User: The target is a bacterial gamma carbonic anhydrase family protein: MMLGKTIFIAKSADVIGKVKLGNFISVWFQAVIRGDVDTITIGDRTNIQDGTVVHVAPGHPTVIGEGVSIGHNAIIHGCKIGNNVLIGMGAIILNGAQIGDNCIVGAGSLVTQGKVFPPNSLIMGSPAKVARPLKPEEVQSIRDNAEEYLNTMKSYMTNNKS

The starting antibody Fv is: VH: QVQLQESGPGLVKPSETLSLTCSVSGADIDLSILIWIRQPAGKGLEWIGRFFIVAGTAYNPSLRSRVTMSVDTSKNQFSLKLTSVTAADTAVYYCARSVSLNPRLAYLHYWGQGTLVTVSS VL: DIQMTQSPATLSASVGDRVSITCRASQSVNYRLAWYQQKPGKAPKLLIYKASSLQSGVPSRFSGSGSGSEFTLTISSLQPDDFAIYYCQQTNSTPWTFGQGTKVEIK

This is the structural model for those sequences.
């Protein structure tokens, strides 16, 4: 396990196996990140929210980019997620799927195996489809949301150190 | 210019269902946090519920058994239903919209003008 | 549920006065607090978000301060347009809750 600088991992979370975390990563309550049968790589300033499962399958590593926010109780399984992505609560992203940069995945969406989504997309449904492209200000809002979680992480780290 | 407008019956009989629709112009609602709030005459504001495509629906527990919100993105409208109404449900009903992508920062930037719903025999 | 308590309930003041309204949360809401102004027969209008950020188009005489569980809205020099009811609101957790309101009226 390789950890970057300024990492918050909640006591109730599990981070196990071949996992590389970048800088300013937060892993929240009861999340599970398990890189046992392949690798997991998570880029800087990414937050993994309560109850989310990040797992892998043989031949299907999970790669998550920078500035990603992954909502509560999501399942991120053997897939590639680009930079500046927002994954809605309860979304399921299956083996071989690819989410481009600057995307929003709606709550409860099912991204089926091997599905590839272009950047700058609003993605939703079960099975998930592109609903429309995102506007520049909407892309910026994804960055702002990730920054909000960074601020929340700092608050928890300060309280834990005192 | 973003505008929200409530519509629906102004008078509802006790035990029946209150139904309101909020029409939104000047912005798409699919990435908005969509909210219903009410205010009885001369009283404060009570949050009813919110919908957000990223986080789903949340309702005030005091109303949860009687309230349903729905969203029609093709009409750029969202709706409120409140069942089994009583005189206590008489209030001005507001729809509102937040542009935040984080429900914990969902300040209410845009409000409808409000519509009075009276529950009376 | 997080209770939001405002004080005072009513505030009588003259044009030009500096006035302050406090809002206390029953639990910490961090900075996840907004202030609204409501005039008779009108919808509330957002004044302050994130405890201290001034909403676009709101006069600079309005300011917000505080964090955690105690917050203040200040009007540095009260104007005739400012006689209204003011509400705080927390967005930290559902149910979202408002304070009971503070009426600012002419002395």
């Amino acid at each position: 396990m390789m950890l970057g600088k300024t990492i918050f991992i909640a006591k109730s979370a599990d981070v196990i196996g071949k996992v590389k975390l970048g800088n300013f990563i937060s892993v929240w309550f009861q999340a599970v990140i398990r890189g046992d049968v392949d690798t997991i790589t998570i880029g800087d300033r990414t937050n993994i929210q309560d109850g989310t499962v990040v797992h892998v399958a043989p031949g299907h590593p999970t790669v998550i980019g920078e500035g990603v926010s992954i909502g509560h109780n999501a399942i991120i399984h053997g897939c590639k997620i680009g930079n500046n992505v927002l994954i809605g609560m309860g979304a399921i992203i299956l083996n071989g799927a690819q989410i481009g940069d600057n995307c929003i995945v709606g709550a409860g969406s099912l991204v089926t195996q091997g599905k590839v989504f272009p950047p700058n997309s609003l993605i939703m449904g079960s099975p998930a489809k592109v609903a429309r492209p995102l506007k520049p200000e909407e892309v910026q809002s994804i960055r702002d949301n990730a920054e909000e979680y960074l601020n929340t992480m700092k608050s928890y780290m300060t309280n834990n150190k005192s | 210019q973003v505008q929200l407008q409530e519509s629906g019956p102004g008078l509802v009989k006790p035990s029946e269902t209150l139904s309101l629709t909020c029409s939104v112009s000047g912005a798409d609602i699919d990435l908005s946090i969509l909210i219903w709030i009410r205010q009885p005459a001369g009283k404060g504001l009570e949050w009813i519920g919110r919908f957000f495509i990223v986080a789903g629906t949340a309702y005030n527990p005091s109303l949860r058994s009687r309230v349903t919100m729905s969203v029609d993105t093709s009409k750029n409208q969202f709706s409120l239903k409140l069942t089994s109404v009583t005189a206590a449900d008489t209030a001005v009903y507001y729809c509102a919209r937040s542009v935040s992508l984080n429900p914990r920062l969902a300040y209410l930037h845009y409000w409808g003008q409000g519509t009075l719903v009276t529950v009376s025999s | 549920d997080i209770q939001m308590t405002q004080s005072p309930a009513t505030l009588s003041a003259s044009v030009g006065d500096r006035v302050s309204i406090t809002c206390r949360a029953s639990q910490s809401v961090n900075y996840r607090l907004a202030w609204y102004q409501q005039k008779p027969g009108k919808a509330p209008k957002l004044l302050i978000y994130k405890a201290s950020s001034l909403q676009s188009g709101v006069p600079s005489r309005f300011s917000g301060s505080g964090s955690g569980s105690e917050f203040t809205l200040t009007i540095s020099s009260l104007q005739p347009d400012d006689f209204a009811i003011y509400y705080c609101q927390q967005t930290n957790s559902t149910p979202w809750t408002f304070g009971q309101g503070t009426k600012v009226e002419i002395k």

How does it sit?

Advisor: Numbering sequentially along each chain, heavy-chain Leu31, Ile53, Val54 and Leu101 cover a hydrophobic patch including target Leu86, Ile104, Leu122 and Met124. Heavy-chain Asp28 and Asp30 form salt bridges with target Lys135 and Arg132, while light-chain Tyr31 and Arg32 reach helical Glu148. All structures and outcomes here are computed, and experiments could disagree.

User: Does heavy-chain Leu31Ile + Gly56Asn hold the target more firmly?

Advisor: No, just as firmly, by prediction. In CDR-H1, Ile31 keeps target Leu122 but loses Ile104 and Glu138, and Asn56 makes no lasting contact. New heavy-chain contacts with target Glu137 may compensate. The start remains the working design.

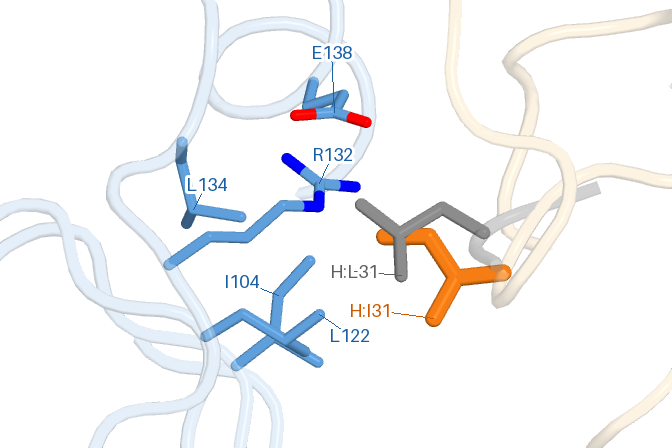
Heavy-chain Leu31Ile near target Ile104 and Leu122, with the old side chain gray, the new orange and the target blue. Only one of the repeated predictions is pictured each time, with dashes for its possible hydrogen bonds; the text follows the consensus of the predictions, so the two can differ.

User: Would heavy-chain Ile53Leu + light-chain Tyr31Asn bind more strongly or weakly?

Advisor: Neither; predicted binding is comparable, so the working design stays. Leu53 still touches target Met124 but loses the backbone hydrogen bond to Ala107. The shorter Asn31 gives up target Glu148, suggesting that this tyrosine contact is dispensable.

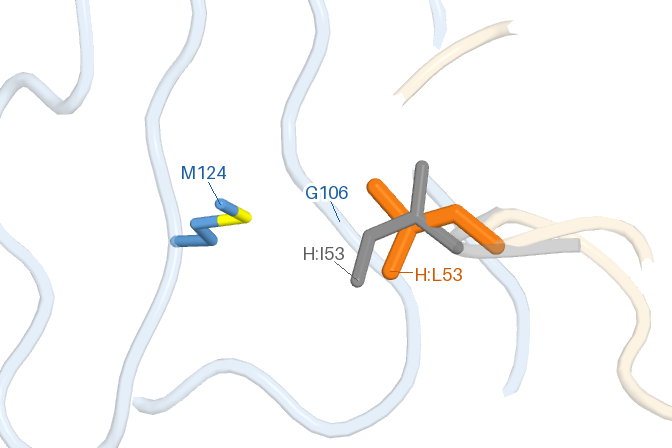
Heavy-chain Ile53Leu beside target Gly106 and Met124.

User: Is heavy-chain Asp30Ser + Val54Ile an improvement?

Advisor: No, a large predicted regression, with no reliable placement on the target. Serine cannot replace the salt bridge to target Arg132, and isoleucine adds bulk where valine meets Leu86. Either could be responsible.

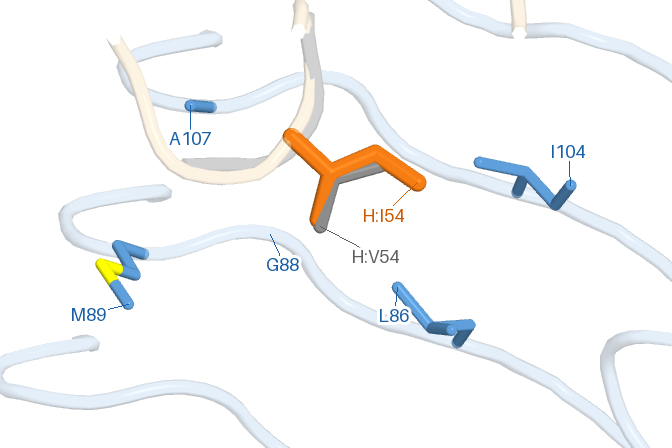
Heavy-chain Val54Ile near target Leu86 and Met89.

User: Does heavy-chain Ile53Val + Val54Asn enhance binding?

Advisor: Yes, in the model, and it becomes the working design. Both CDR-H2 residues lose their backbone hydrogen bonds and hydrophobic packing, which hardly explains a gain. The benefit may lie elsewhere: heavy-chain Arg97 and Val99 now engage target Glu137, and Asp28 rests against Arg132.

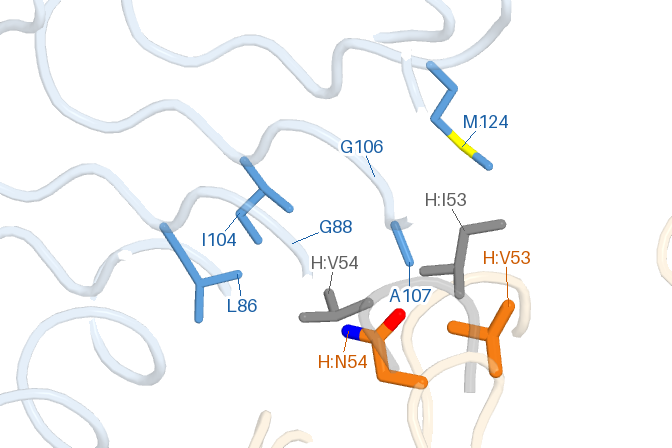
Heavy-chain Ile53Val + Val54Asn near target Leu86, Ala107 and Met124.

User: Rate heavy-chain Asp28Tyr + Asp30Ser + Leu31Asp + light-chain Tyr31His for affinity.

Advisor: Strongly negative, by prediction, and no dependable complex emerges. Both salt bridges to target Arg132 go, as do the tyrosine's hydrogen bonds to Glu148 and Asn151. A charge also replaces the leucine against target Ile104 and Leu122, probably a poor match.

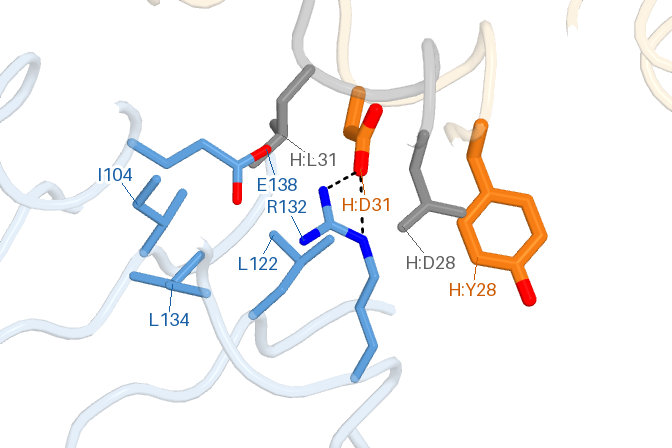
Heavy-chain Leu31Asp + Asp28Tyr near target Ile104, Leu122 and Arg132.

User: Imagine heavy-chain Gly26Glu + Asp28Trp + Leu101Phe + Asn102Ile. How does affinity compare?

Advisor: Predicted affinity is much lower, and the binding position is unresolved. In CDR-H3, Leu101 fits among target Leu86, Ile104, Ser141 and Ile142, where a ring may be too bulky. Isoleucine also cannot reproduce Asn102's side-chain hydrogen bonding, at a position that meets target Asn145.

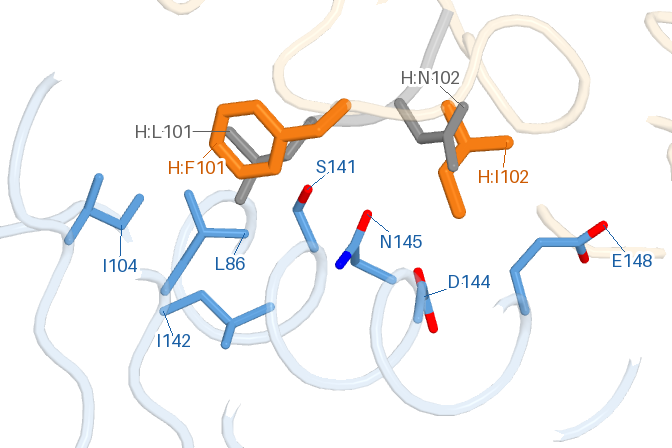
Heavy-chain Leu101Phe + Asn102Ile near target Leu86, Ile142 and Asn145.

User: Is the target held more firmly with heavy-chain Asp30Asn + Leu31Phe + Asn54Ser + Ser100Asp?

Advisor: No, far less firmly in the prediction, which finds no convincing arrangement. Asn30 lacks the charge that pairs with target Arg132, and Phe31 might crowd Ile104 and Leu122. The other two mutations replace residues that only graze the target.

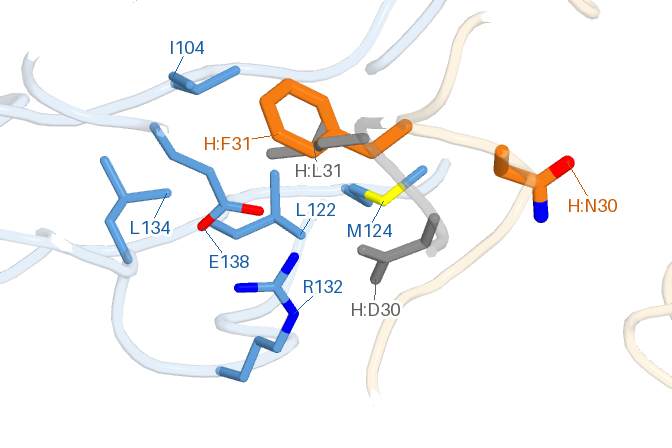
Heavy-chain Leu31Phe + Asp30Asn near target Leu122 and Arg132.

User: Stronger or weaker with heavy-chain Leu31Phe + Asn54Ser + Ser100Arg + light-chain Tyr31Val?

Advisor: Much weaker, as modelled, again without a settled position. Heavy-chain Asp30 is intact, so keeping its charge is not enough. Phe31 and Ser54 recur from the previous step, making both suspects without isolating either.

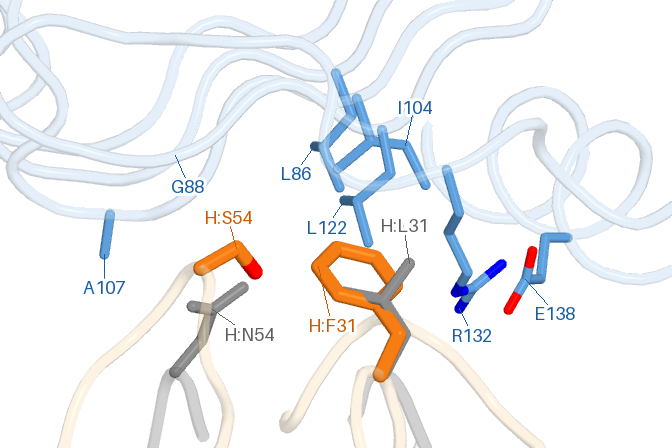
Heavy-chain Leu31Phe + Asn54Ser near target Ile104, Ala107 and Leu122.

User: Does heavy-chain Gly26Trp + Asp28Gln + Leu101His + light-chain Tyr31Asn improve binding?

Advisor: No, it is a severe predicted regression with no trustworthy docking. Histidine brings a polar ring to the leucine's largely hydrophobic site, and glutamine removes a charge facing target Arg132. The light-chain mutation was tolerated earlier, so the heavy-chain ones are likelier causes.

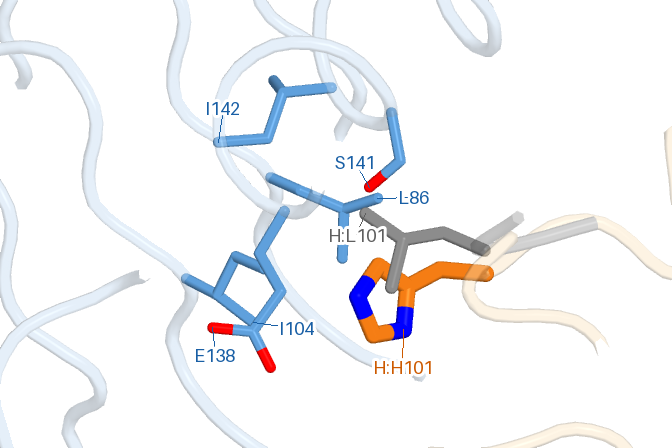
Heavy-chain Leu101His near target Leu86, Ile104 and Ile142.

User: Is binding enhanced by heavy-chain Asp28Trp + Asn54Val?

Advisor: No, predicted binding is reduced. Val54 regains target Leu86 and the backbone hydrogen bond to Met89. However, Trp28 lies against Arg132 and Lys135 without a salt bridge, and the heavy-chain contacts with target Glu137 vanish. Those losses may outweigh the recovered packing.

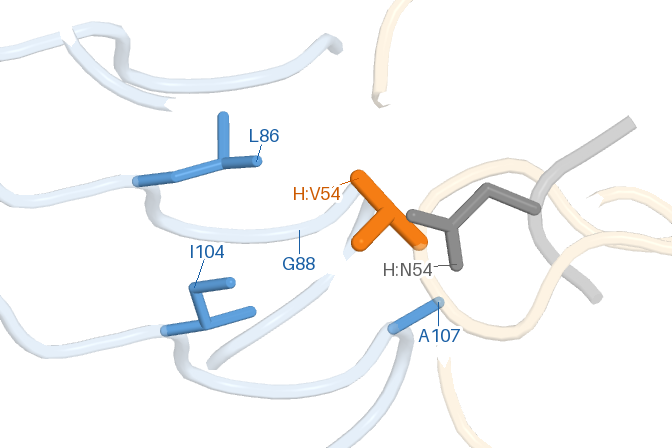
Heavy-chain Asn54Val near target Leu86 and Ala107.

User: How would you rate heavy-chain Asp28Trp + Leu108Met?

Advisor: Negative for predicted affinity. Tryptophan still touches target Arg132 but cannot pair with its charge. Position 108 has no stable target contact before or after, so the lost salt bridge is the likelier explanation.

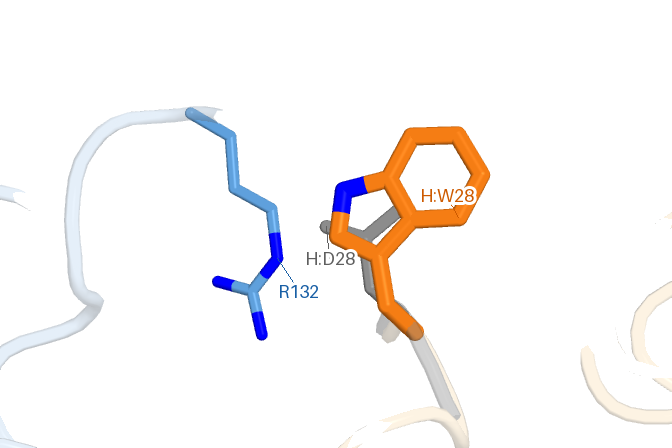
Heavy-chain Asp28Trp beside target Arg132.

User: How would affinity compare with heavy-chain Asp28Ile + Leu31Ser + Val99Leu + Leu101Tyr?

Advisor: It is expected to be far lower, with no credible bound arrangement. Both leucines against target Ile104 are replaced, one by a small polar group and one by a large ring. The charge at 28 also goes and the valine against target Glu137 grows, so the blame cannot be assigned.

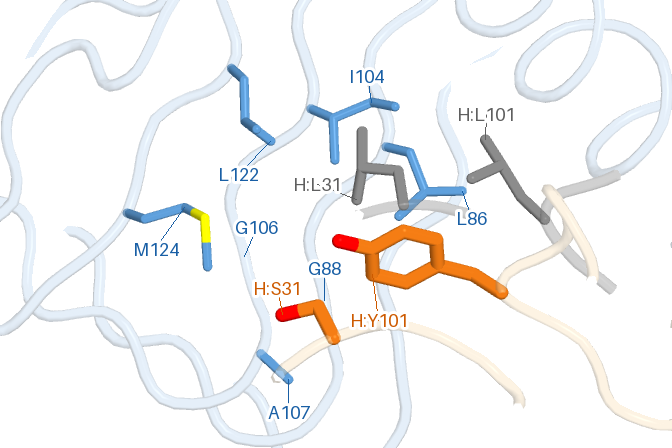
Heavy-chain Leu101Tyr + Leu31Ser near target Leu86, Ile104 and Leu122.

User: Does heavy-chain Asp30Val + Val99Arg give a firmer hold?

Advisor: No, a much looser one is predicted. Val30 touches target Met124 but forfeits the Arg132 salt bridge. Arg99 keeps the backbone hydrogen bond to target Ser141, yet loses Glu137 despite their opposite charges. Heavy-chain Leu101 also slips off target Ile104.

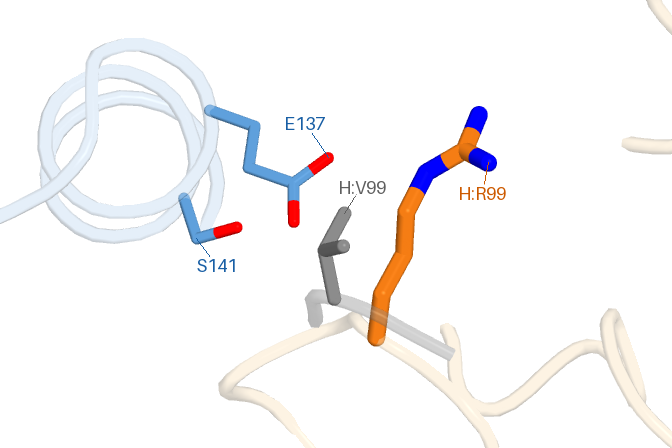
Heavy-chain Val99Arg near target Glu137 and Ser141.

User: Would heavy-chain Val99Ala + Leu101Phe be stronger or weaker?

Advisor: Far weaker in the model, which cannot place it reliably. Alanine offers target Glu137 less surface, and phenylalanine may overfill the space by Leu86 and Ile142. Every ring tried at 101 accompanies a large drop, though never as a lone mutation.

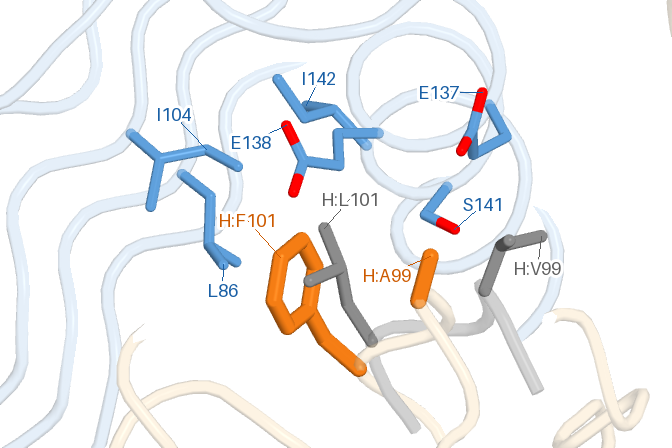
Heavy-chain Leu101Phe + Val99Ala near target Leu86, Glu137 and Ile142.

User: Is heavy-chain Asn54Val + Ser100Gly + light-chain Asn30Ile + Trp96Ser an improvement?

Advisor: Yes, a predicted improvement, and it becomes the working design. Val54 again meets target Leu86, heavy-chain Val53 and Val54 form backbone hydrogen bonds to target Ala107 and Met89, and heavy-chain Ala55 rests on Met89. Heavy-chain Asp28 leaves target Arg132 but pairs with Lys135. Ile30 only brushes target Ser155, while Gly100 and Ser96 make no persistent contact. The reseated CDR-H2 plausibly helps, but no single mutation can take the credit.

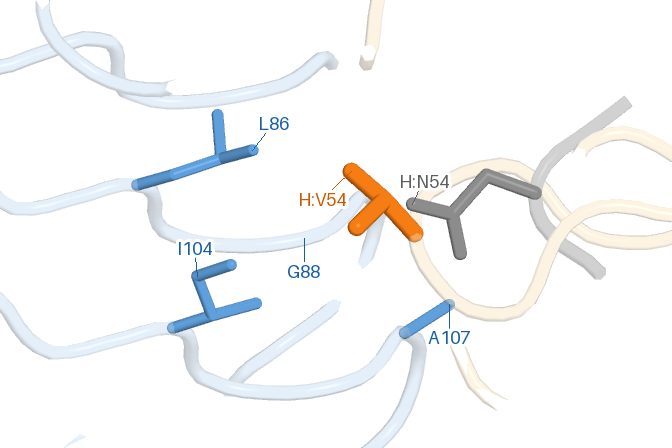
Heavy-chain Asn54Val beside target Leu86, Gly88 and Ala107.

User: Which design is best overall, and what does this target want?

Advisor: The best is that working design: VH: QVQLQESGPGLVKPSETLSLTCSVSGADIDLSILIWIRQPAGKGLEWIGRFFVVAGTAYNPSLRSRVTMSVDTSKNQFSLKLTSVTAADTAVYYCARSVGLNPRLAYLHYWGQGTLVTVSS VL: DIQMTQSPATLSASVGDRVSITCRASQSVIYRLAWYQQKPGKAPKLLIYKASSLQSGVPSRFSGSGSGSEFTLTISSLQPDDFAIYYCQQTNSTPSTFGQGTKVEIK

It carries heavy-chain Ile53Val + Ser100Gly and light-chain Asn30Ile + Trp96Ser, with heavy-chain position 54 back to valine. Its predicted binding is far better than the start's, with moderate confidence in the interface.

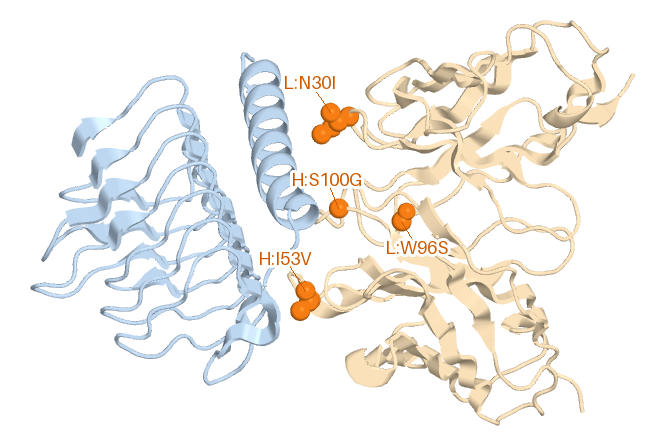
The final complex, with the target pale blue, the binder pale orange and side chains differing from the start as orange spheres.

The predictions favor acidic side chains at heavy-chain 28 and 30, facing target Lys135 and Arg132, and medium aliphatic ones, such as leucine, at heavy-chain 31 and 101 over Leu86, Ile104, Leu122 and Ile142. Compact valines at heavy-chain 53 and 54 suit backbone pairing with target Ala107 and Met89, although asparagine is also accommodated at 54. Light-chain Arg32 supplies a positive charge for target Glu148, while the neighboring Tyr31 appears replaceable.

They disfavor removing either aspartate, putting rings or polar groups at heavy-chain 31 or 101, and replacing heavy-chain Val99, though each of these warnings rests on mutations made in combination.